A phenylalanine on the face of a helix sits at the heart of this site on amidophosphoribosyltransferase from Methylococcaceae, with hydrophobic neighbors close by and polar and charged side chains around the edges. The binder is an 86-residue minibinder. All complexes here are modeled, and all binding outcomes are predictions drawn from them, not measurements.

Target sequence: MMQRCPCCNARLGGSAVCPRCQTDLGHVDKAQQFAQYHLSESIRYWQEQSVEHSLKALELSLCLNKTELALGFRDFLIHQHCRSILDLLALKQWLSAKRRLYQVRLLMPHSQKLQQLSGFADYLLATHHQTDR

Starting design: MSKVEEFEETFEKYEKGEISPSDFRFDMFWILLEMIPEDPENLEALIEYLDKNYERFERRSKGSGRDSRWFKLLVQLAKLQHERDQ

Predicted complex (target, then binder):
Amino acid sequence: MMQRCPCCNARLGGSAVCPRCQTDLGHVDKAQQFAQYHLSESIRYWQEQSVEHSLKALELSLCLNKTELALGFRDFLIHQHCRSILDLLALKQWLSAKRRLYQVRLLMPHSQKLQQLSGFADYLLATHHQTDR
Amino acid sequence: MSKVEEFEETFEKYEKGEISPSDFRFDMFWILLEMIPEDPENLEALIEYLDKNYERFERRSKGSGRDSRWFKLLVQLAKLQHERDQ
């Protein structure tokens, strides 16, 4: 339940419209509810191994409301995929690493490590020839 | 081994300095995410475990560190998934 206006910090007293700044907070509450729904869907897709659907649902959630939990889940996903990509590179499966980097491209703007891994995979492909599994 | 036992084992390694704070947070998140679809009855036990041990986690993190905030996020995640599965 929202007790204070997120725009001006005025006490709301149960009103859906802020008495001070006139912001319509009913739409804010719905956005927060939809953000929570999409975060739950993102986690469900992750559990089902539907990586791209998971990332799209997470993006929707963050666009609607940037919660600490959604940001934490994004950080978890970045960590997971960095580990997975490093494992593929260590196995000399450079094309598979590039495919994974493309699959998780929605995370790329949020992780320098993923960006560095992308450059490293490009380097390895340019200096070696590989048939991917 | 139950997921609560895995959680306690991981936390003990973290308390001893055997794993990094980053690996600890990742492992804790992973255990919780696996528990929700496979063992929803143990989710309540995990929530109780986290609540019971919150001060222990806080002391290790010095009360305001990144690790303390992550423990609160784990409780939020567990509650979110519990409500979804009802």
């Amino acid at each position: 339940m929202m007790q204070r206006c997120p725009c001006c910090n005025a006490r709301l007293g149960g009103s859906a419209v802020c008495p001070r700044c006139q912001t319509d907070l009913g739409h804010v509450d719905k956005a927060q509810q939809f953000a929570q729904y999409h975060l739950s869907e993102s986690i469900r897709y992750w559990q089902e191994q539907s990586v791209e659907h998971s990332l799209k649902a997470l993006e929707l959630s963050l666009c609607l409301n940037k919660t600490e939990l959604a940001l934490g889940f994004r950080d978890f996903l970045i960590h997971q995929h960095c580990r997975s990509i490093l494992d593929l590179l260590a196995l000399k499966q450079w094309l598979s690493a590039k495919r994974r980097l493309y699959q998780v491209r929605l995370l790329m703007p949020h992780s320098q490590k993923l960006q560095q891994l992308s450059g490293f995979a490009d380097y390895l492909l340019a200096t070696h020839h590989q048939t991917d599994r | 081994m139950s997921k609560v036992e895995e959680f306690e084992e991981t936390f003990e390694k973290y308390e001893k300095g055997e794993i990094s704070p980053s690996d600890f947070r990742f492992d804790m998140f992973w255990i919780l995410l696996e528990m929700i679809p496979e063992d929803p009855e143990n989710l309540e036990a995990l929530i109780e475990y986290l609540d019971k041990n919150y001060e222990r986690f806080e002391r290790r993190s010095k009360g305001s560190g990144r690790d303390s905030r992550w423990f609160k996020l784990l409780v939020q995640l567990a509650k979110l998934q519990h409500e979804r599965d009802q």

At the start, binder helix 2 lays F26, F29, W30 and L33 against that phenylalanine, target F76, while helix 4 reaches target Q36, I43, R44 and L69. Each design adds substitutions to the current lead, initially the starting design, and is compared with it.

## Design 1

What happens when binder L33, in helix 2, grows aromatic through L33F?

Prediction: Binding is expected to be weaker. The leucine nestles against target W46, F73 and F76 and makes a backbone hydrogen bond to Q47. The variant has no reliable placement, so the ring may fit poorly in this particular arrangement of the helices.

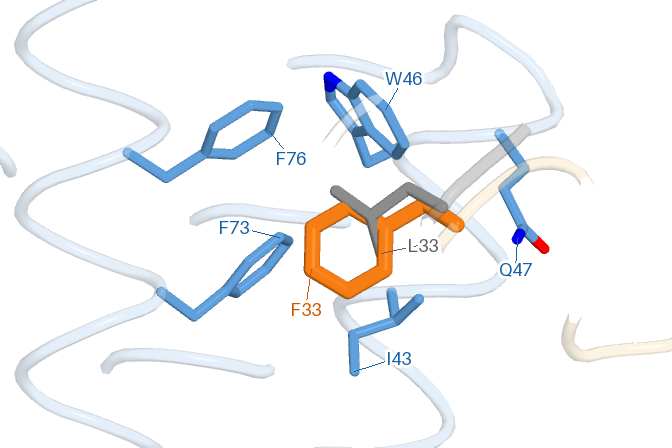
L33F beside target W46, F73 and F76, with the old side chain gray, the new one orange and target residues blue. Each close-up shows one of several predicted models, with close polar atoms joined by dashes; the description keeps to bonds found in a majority of the models.

## Design 2

How does Q76V, in binder helix 4, affect binding?

Prediction: It is predicted to impair binding. The glutamine only grazes target L69, and the variant's position is uncertain. So faint a contact explains little, although β-branched valine is generally less suited to a helix.

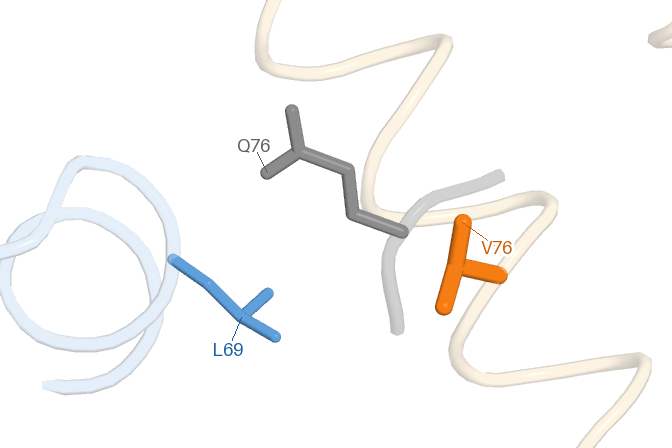
Q76V near target L69.

## Design 3

What follows from M1N at the binder's N-terminus together with F26H in helix 2?

Prediction: Predicted affinity is lower. Binder M1 has no lasting contact, whereas F26 rests against target F76, H79, Q80 and R83. No dependable complex emerges. A more polar ring may weaken that packing, but the two substitutions are not separated.

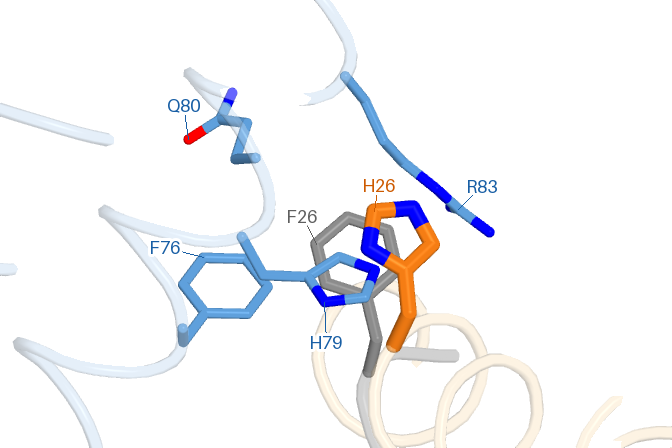
F26H overlaid on the earlier pose, with target F76, H79, Q80 and R83.

## Design 4

How does the binder fare with L33N in helix 2 and R84V in helix 4?

Prediction: It is predicted to bind worse, with no clear placement. Asparagine brings a polar amide to the leucine's place among the target's aromatic rings. Valine relieves binder R84's like-charge approach to target R44, but cannot make a side-chain hydrogen bond to Q47. Either could be responsible.

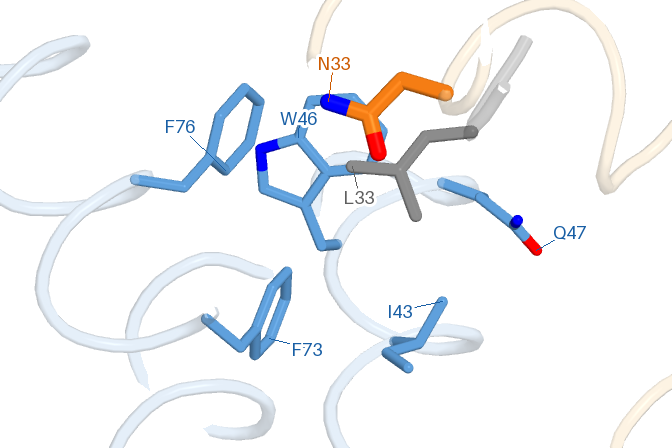
L33N overlaid on the earlier pose, with target W46, F73 and F76.

## Design 5

What does L80F do in binder helix 4?

Prediction: This design is expected to be a weaker binder. The leucine leans on target Q36, and the variant cannot be positioned with confidence. A rigid, larger ring may be hard to accommodate against that helix.

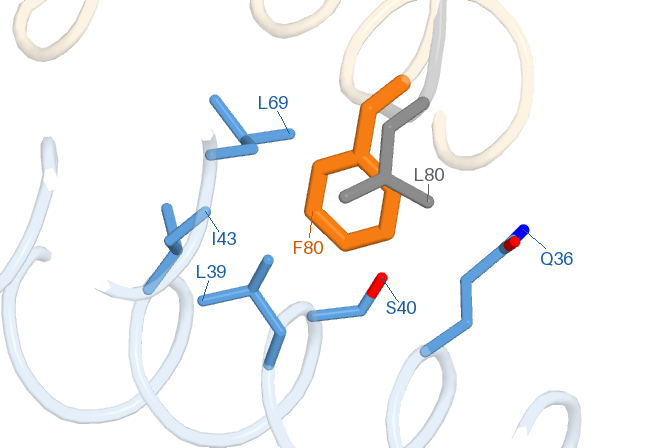
L80F overlaid on the earlier pose, with target Q36, S40 and I43.

## Design 6

What is the effect of W30I in helix 2 combined with L77F in helix 4?

Prediction: The pair is predicted to impair binding. Binder W30 spreads across target W46, F76 and Q80, while L77 just brushes I43 and L69. The new complex is poorly defined. Losing the broad indole surface is a plausible cause, though added bulk at 77 may contribute.

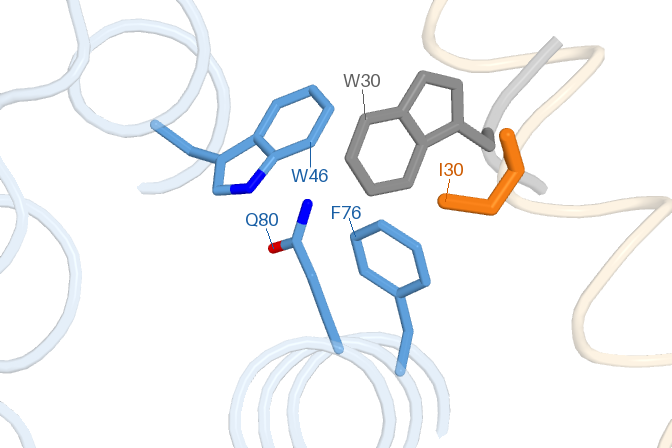
W30I with target W46, F76 and Q80.

## Design 7

What happens when L73K puts a positive charge into binder helix 4?

Prediction: Predicted affinity is higher, and L73K is carried forward in the new lead. The leucine lies against target E68 and L69; the lysine instead makes a backbone hydrogen bond to Q36 as the binder shifts. Binder R25 gains a salt bridge with target E68, and F29 reaches L69, while F26 leaves target F76, H79 and Q80. The benefit seems to come from the repositioning, since the lysine forms no salt bridge itself.

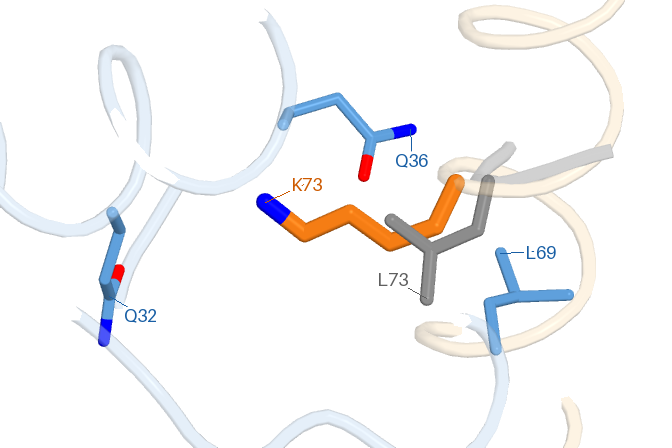
L73K with target Q32, Q36 and L69, the old binder overlaid on the new pose.

## Design 8

How do L33A and E34Q, neighbors in helix 2, change matters?

Prediction: The design is predicted to bind far worse, and its placement is unresolved. In the current lead, binder L33 touches target I43, F73 and F76, while E34 only skims F76. Alanine probably leaves this hydrophobic patch underfilled, though the lost charge at 34 is not tested alone.

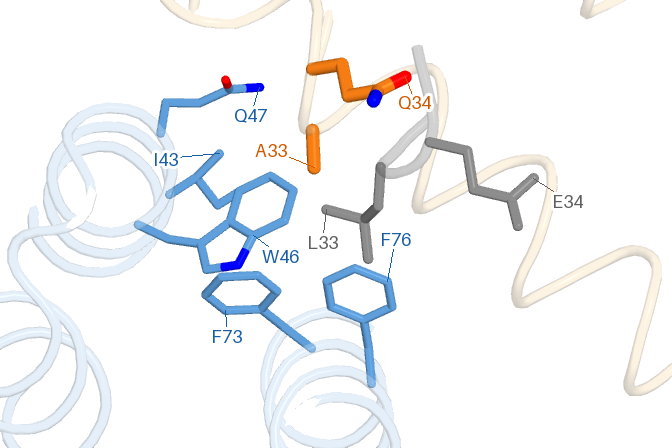
L33A and E34Q with target I43, F73 and F76.

## Design 9

What do F26H and L33F do together in helix 2, with K73 in place?

Prediction: They are predicted to improve binding, and both join the current lead. Binder F26 has no stable contact, but H26 hydrogen-bonds to target D75 and meets F76 and H79. At 33, the ring keeps target I43, gives up F73 and F76, and adds a backbone hydrogen bond to Q47. Binder F29 moves from target L69 to F76, L74 picks up L69, and the R25 salt bridge is lost.

Both substitutions appeared earlier in designs predicted to be weaker. The shifted pose or their pairing may explain the reversal, and neither can take sole credit.

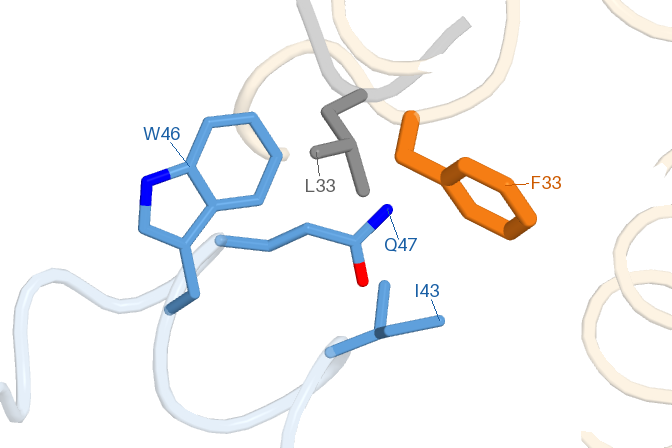
L33F with target I43, W46 and Q47, the old binder overlaid on the new pose.

## Design 10

What comes of N42L, in a binder loop?

Prediction: Predicted affinity is much lower, and no trustworthy pose is found. The asparagine has no regular contact with the target, so the interface does not explain this. It may help shape the binder's own loop.

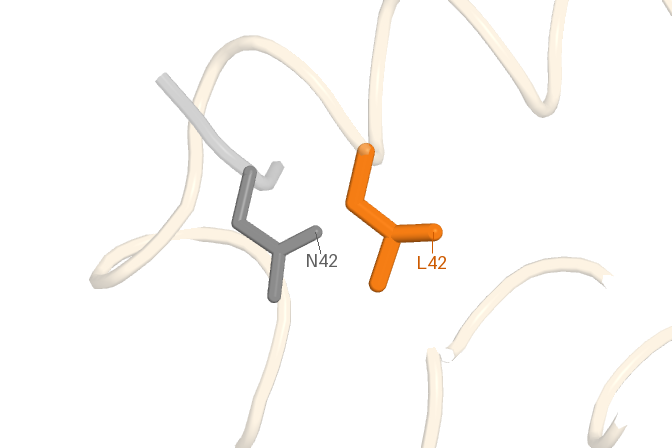
N42L, with no target residue close enough to be drawn.

## Design 11

What happens when F29A removes a ring from binder helix 2?

Prediction: This is expected to be a much stronger binder, and it becomes the current lead. The phenylalanine presses against target G72, F73 and F76, whereas alanine merely grazes L69. The binder shifts again: R25 regains its salt bridge with target E68, W30 reaches H79, and H26 loses D75, F76 and H79. Binder F33 now covers target I43, G72, F73 and F76. Removing one ring apparently lets another settle onto the patch.

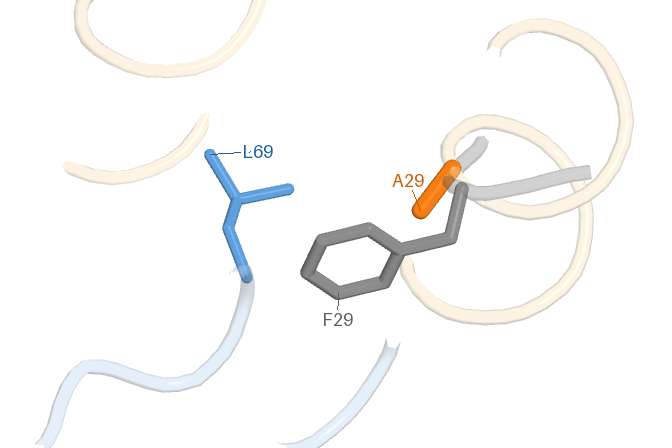
F29A near target L69, the old binder overlaid on the new pose.

## Design 12

How does the binder respond to W70L and R84L, both in helix 4?

Prediction: It is predicted to bind much worse, without a well-defined pose. Binder W70 lies over target E68 and L69. R84 now contacts target Y37, forms a salt bridge with E41 and makes a backbone hydrogen bond to R44. Leucine offers less surface at one position and no charge at the other, and either might matter.

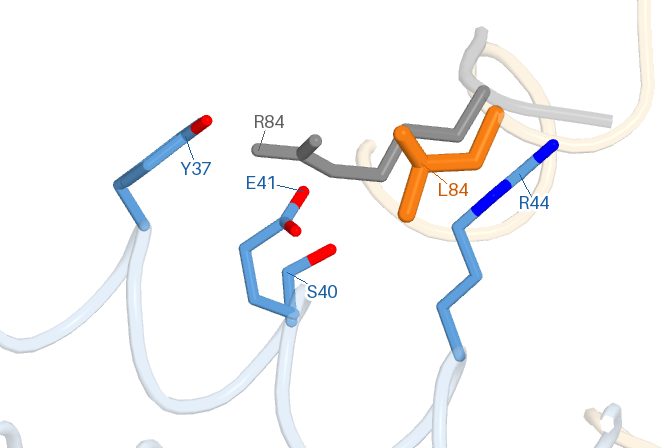
R84L overlaid on the earlier pose, with target Y37, E41 and R44.

## Design 13

What does R84L do alone?

Prediction: It is predicted to impair binding severely, again leaving the placement uncertain. Leucine cannot pair with target E41 and probably suits the charged surroundings poorly. This substitution is enough for a large predicted loss, so the effect of W70L remains unknown.

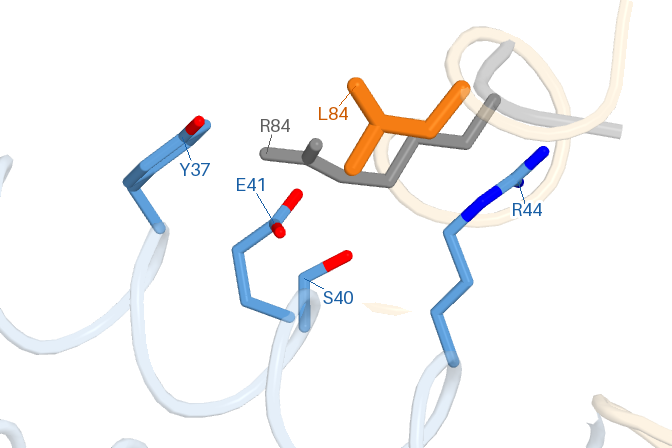
R84L alone, overlaid on the earlier pose with target Y37, S40, E41 and R44.

## Design 14

What results from R25K in helix 2 with R84N in helix 4?

Prediction: Predicted affinity is about the same, and the current lead stays. Lysine preserves the salt bridge to target E68. Asparagine gives up target Y37 and the E41 salt bridge but rests against R44. That bridge thus looks dispensable, at least alongside K25, and the trouble with leucine may be its hydrophobicity.

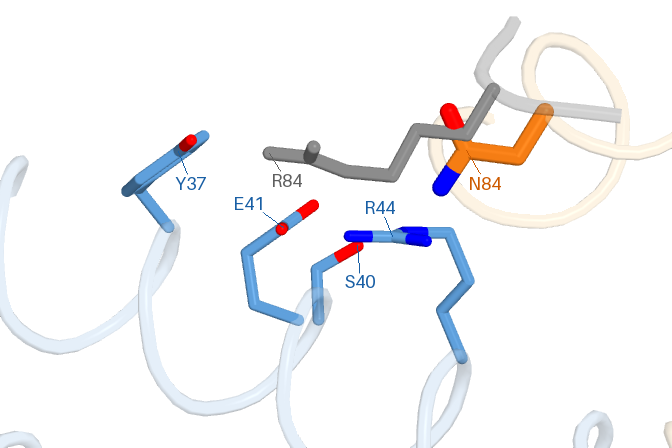
R84N with target Y37, E41 and R44.

## Design 15

How do F33V in helix 2 and R66E in helix 4 affect the complex?

Prediction: The design is expected to be a far weaker binder, with no convincing pose. Valine has less surface to cover target I43, G72, F73 and F76. Glutamate replaces binder R66's salt bridge partner for target E68 with a like charge. Both are plausible costs, and their shares are unknown.

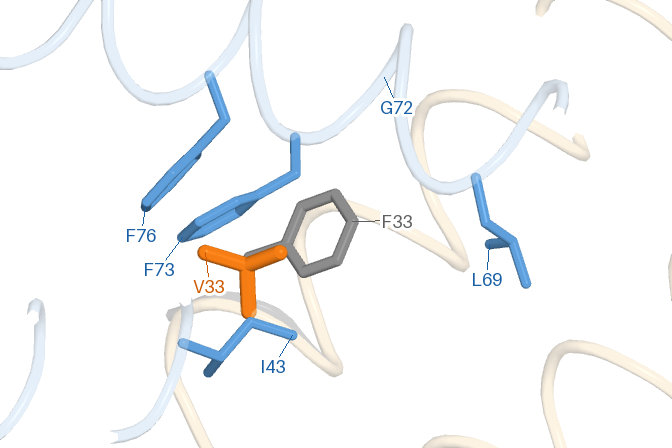
F33V overlaid on the earlier pose, with target I43, G72, F73 and F76.

## Design 16

What is the effect of R25N in binder helix 2?

Prediction: Predicted affinity is far lower. Arginine's packing and salt bridge with target E68 give way to a hydrogen bond, and binder Q76 loses its hydrogen bond to target Q36. Given that lysine is tolerated, this position appears to need a long, positive side chain.

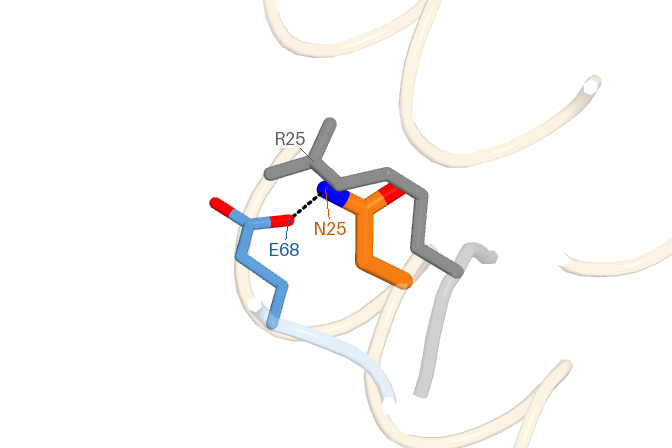
R25N with target E68.

## Design 17

What happens when F33Y adds a hydroxyl to the ring in helix 2?

Prediction: The design is predicted to bind much worse. Phenylalanine covers target I43, G72, F73 and F76, but tyrosine holds no consistent contact. The binder moves, and its P37 leaves target Q47. The hydrophobic patch probably lacks room or a polar partner for the hydroxyl.

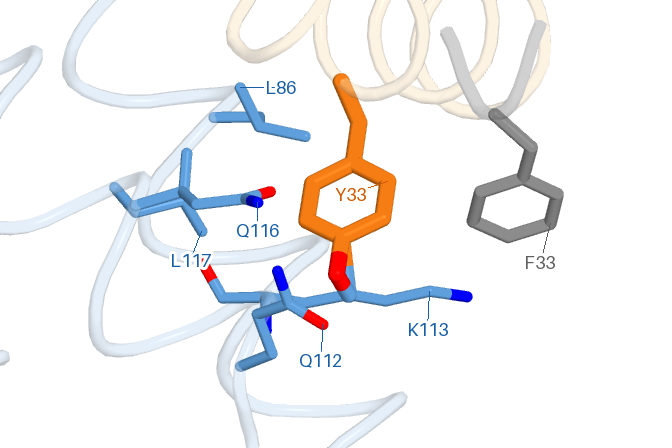
F33Y with target L86, Q112, K113, Q116 and L117, the old binder overlaid on the new pose.

## Design 18

How does Q81Y, in binder helix 4, fare?

Prediction: It is predicted to impair binding greatly. Glutamine touches target I43 and hydrogen-bonds to the backbone of S40. Tyrosine keeps I43, adds R44 and hydrogen-bonds to Q47, while binder R84 gains a hydrogen bond to target Y37. These gains do not explain the result; the lost bond to S40 may matter more.

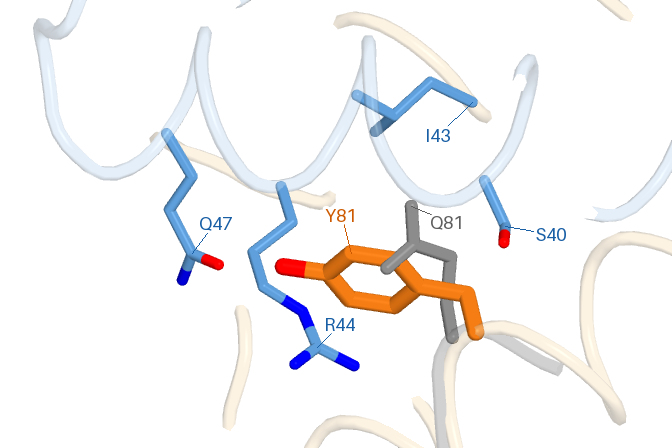
Q81Y with target S40, I43, R44 and Q47.

## Design 19

What does the charge reversal K79E do in binder helix 4?

Prediction: Predicted affinity is essentially unchanged, and the current lead is kept. Neither side chain engages the target consistently, which probably accounts for the tolerance.

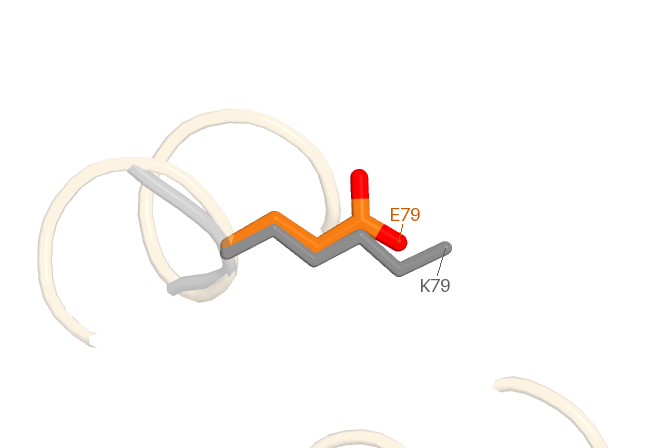
K79E, with no target residue near enough to be shown.

## What the predictions favor

Design 11 is the best overall. It carries F26H, F29A, L33F and L73K, has a confidently modeled interface, and is predicted to bind far better than the starting design.

Final design: MSKVEEFEETFEKYEKGEISPSDFRHDMAWILFEMIPEDPENLEALIEYLDKNYERFERRSKGSGRDSRWFKKLVQLAKLQHERDQ

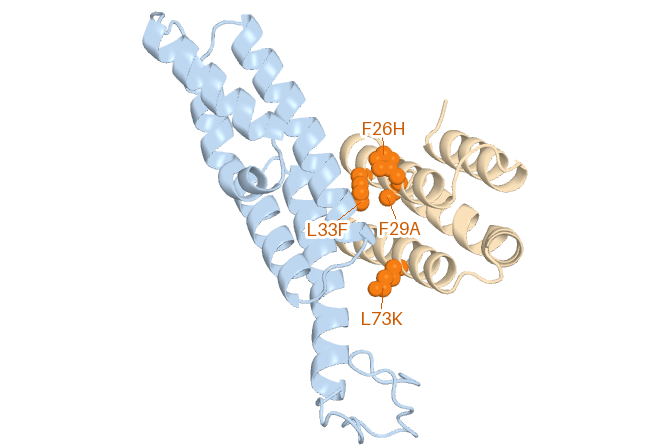
The final complex, with the target pale blue, the binder pale orange and the side chains that differ from the start as orange spheres.

The predictions favor a hydrophobic center on target I43, G72, F73 and F76. In the final pose, binder F33 covers it, with a small residue at 29 and W30 alongside against target D75, F76 and H79. Target E68 favors a long, positive side chain at binder 25, and is also met by R66 and W70.

Along helix 4, the favored design has K73 and Q76 hydrogen-bonding to target Q36, leucines at 77 and 80 against the same target helix, and Q81 bonding to the S40 backbone. Binder 84, near target E41 and R44, appears to need a polar side chain, while D85 pairs with R44.

The predictions disfavor tyrosine at binder 33 or 81, asparagine at 25, and leucine at 84 or loop position 42. Small residues at 33 are also suspect, though tried only in pairs, as are Q76V and L80F, tried only in the starting pose. Those last two may deserve another look, because the same substitution can fare differently once the binder has shifted.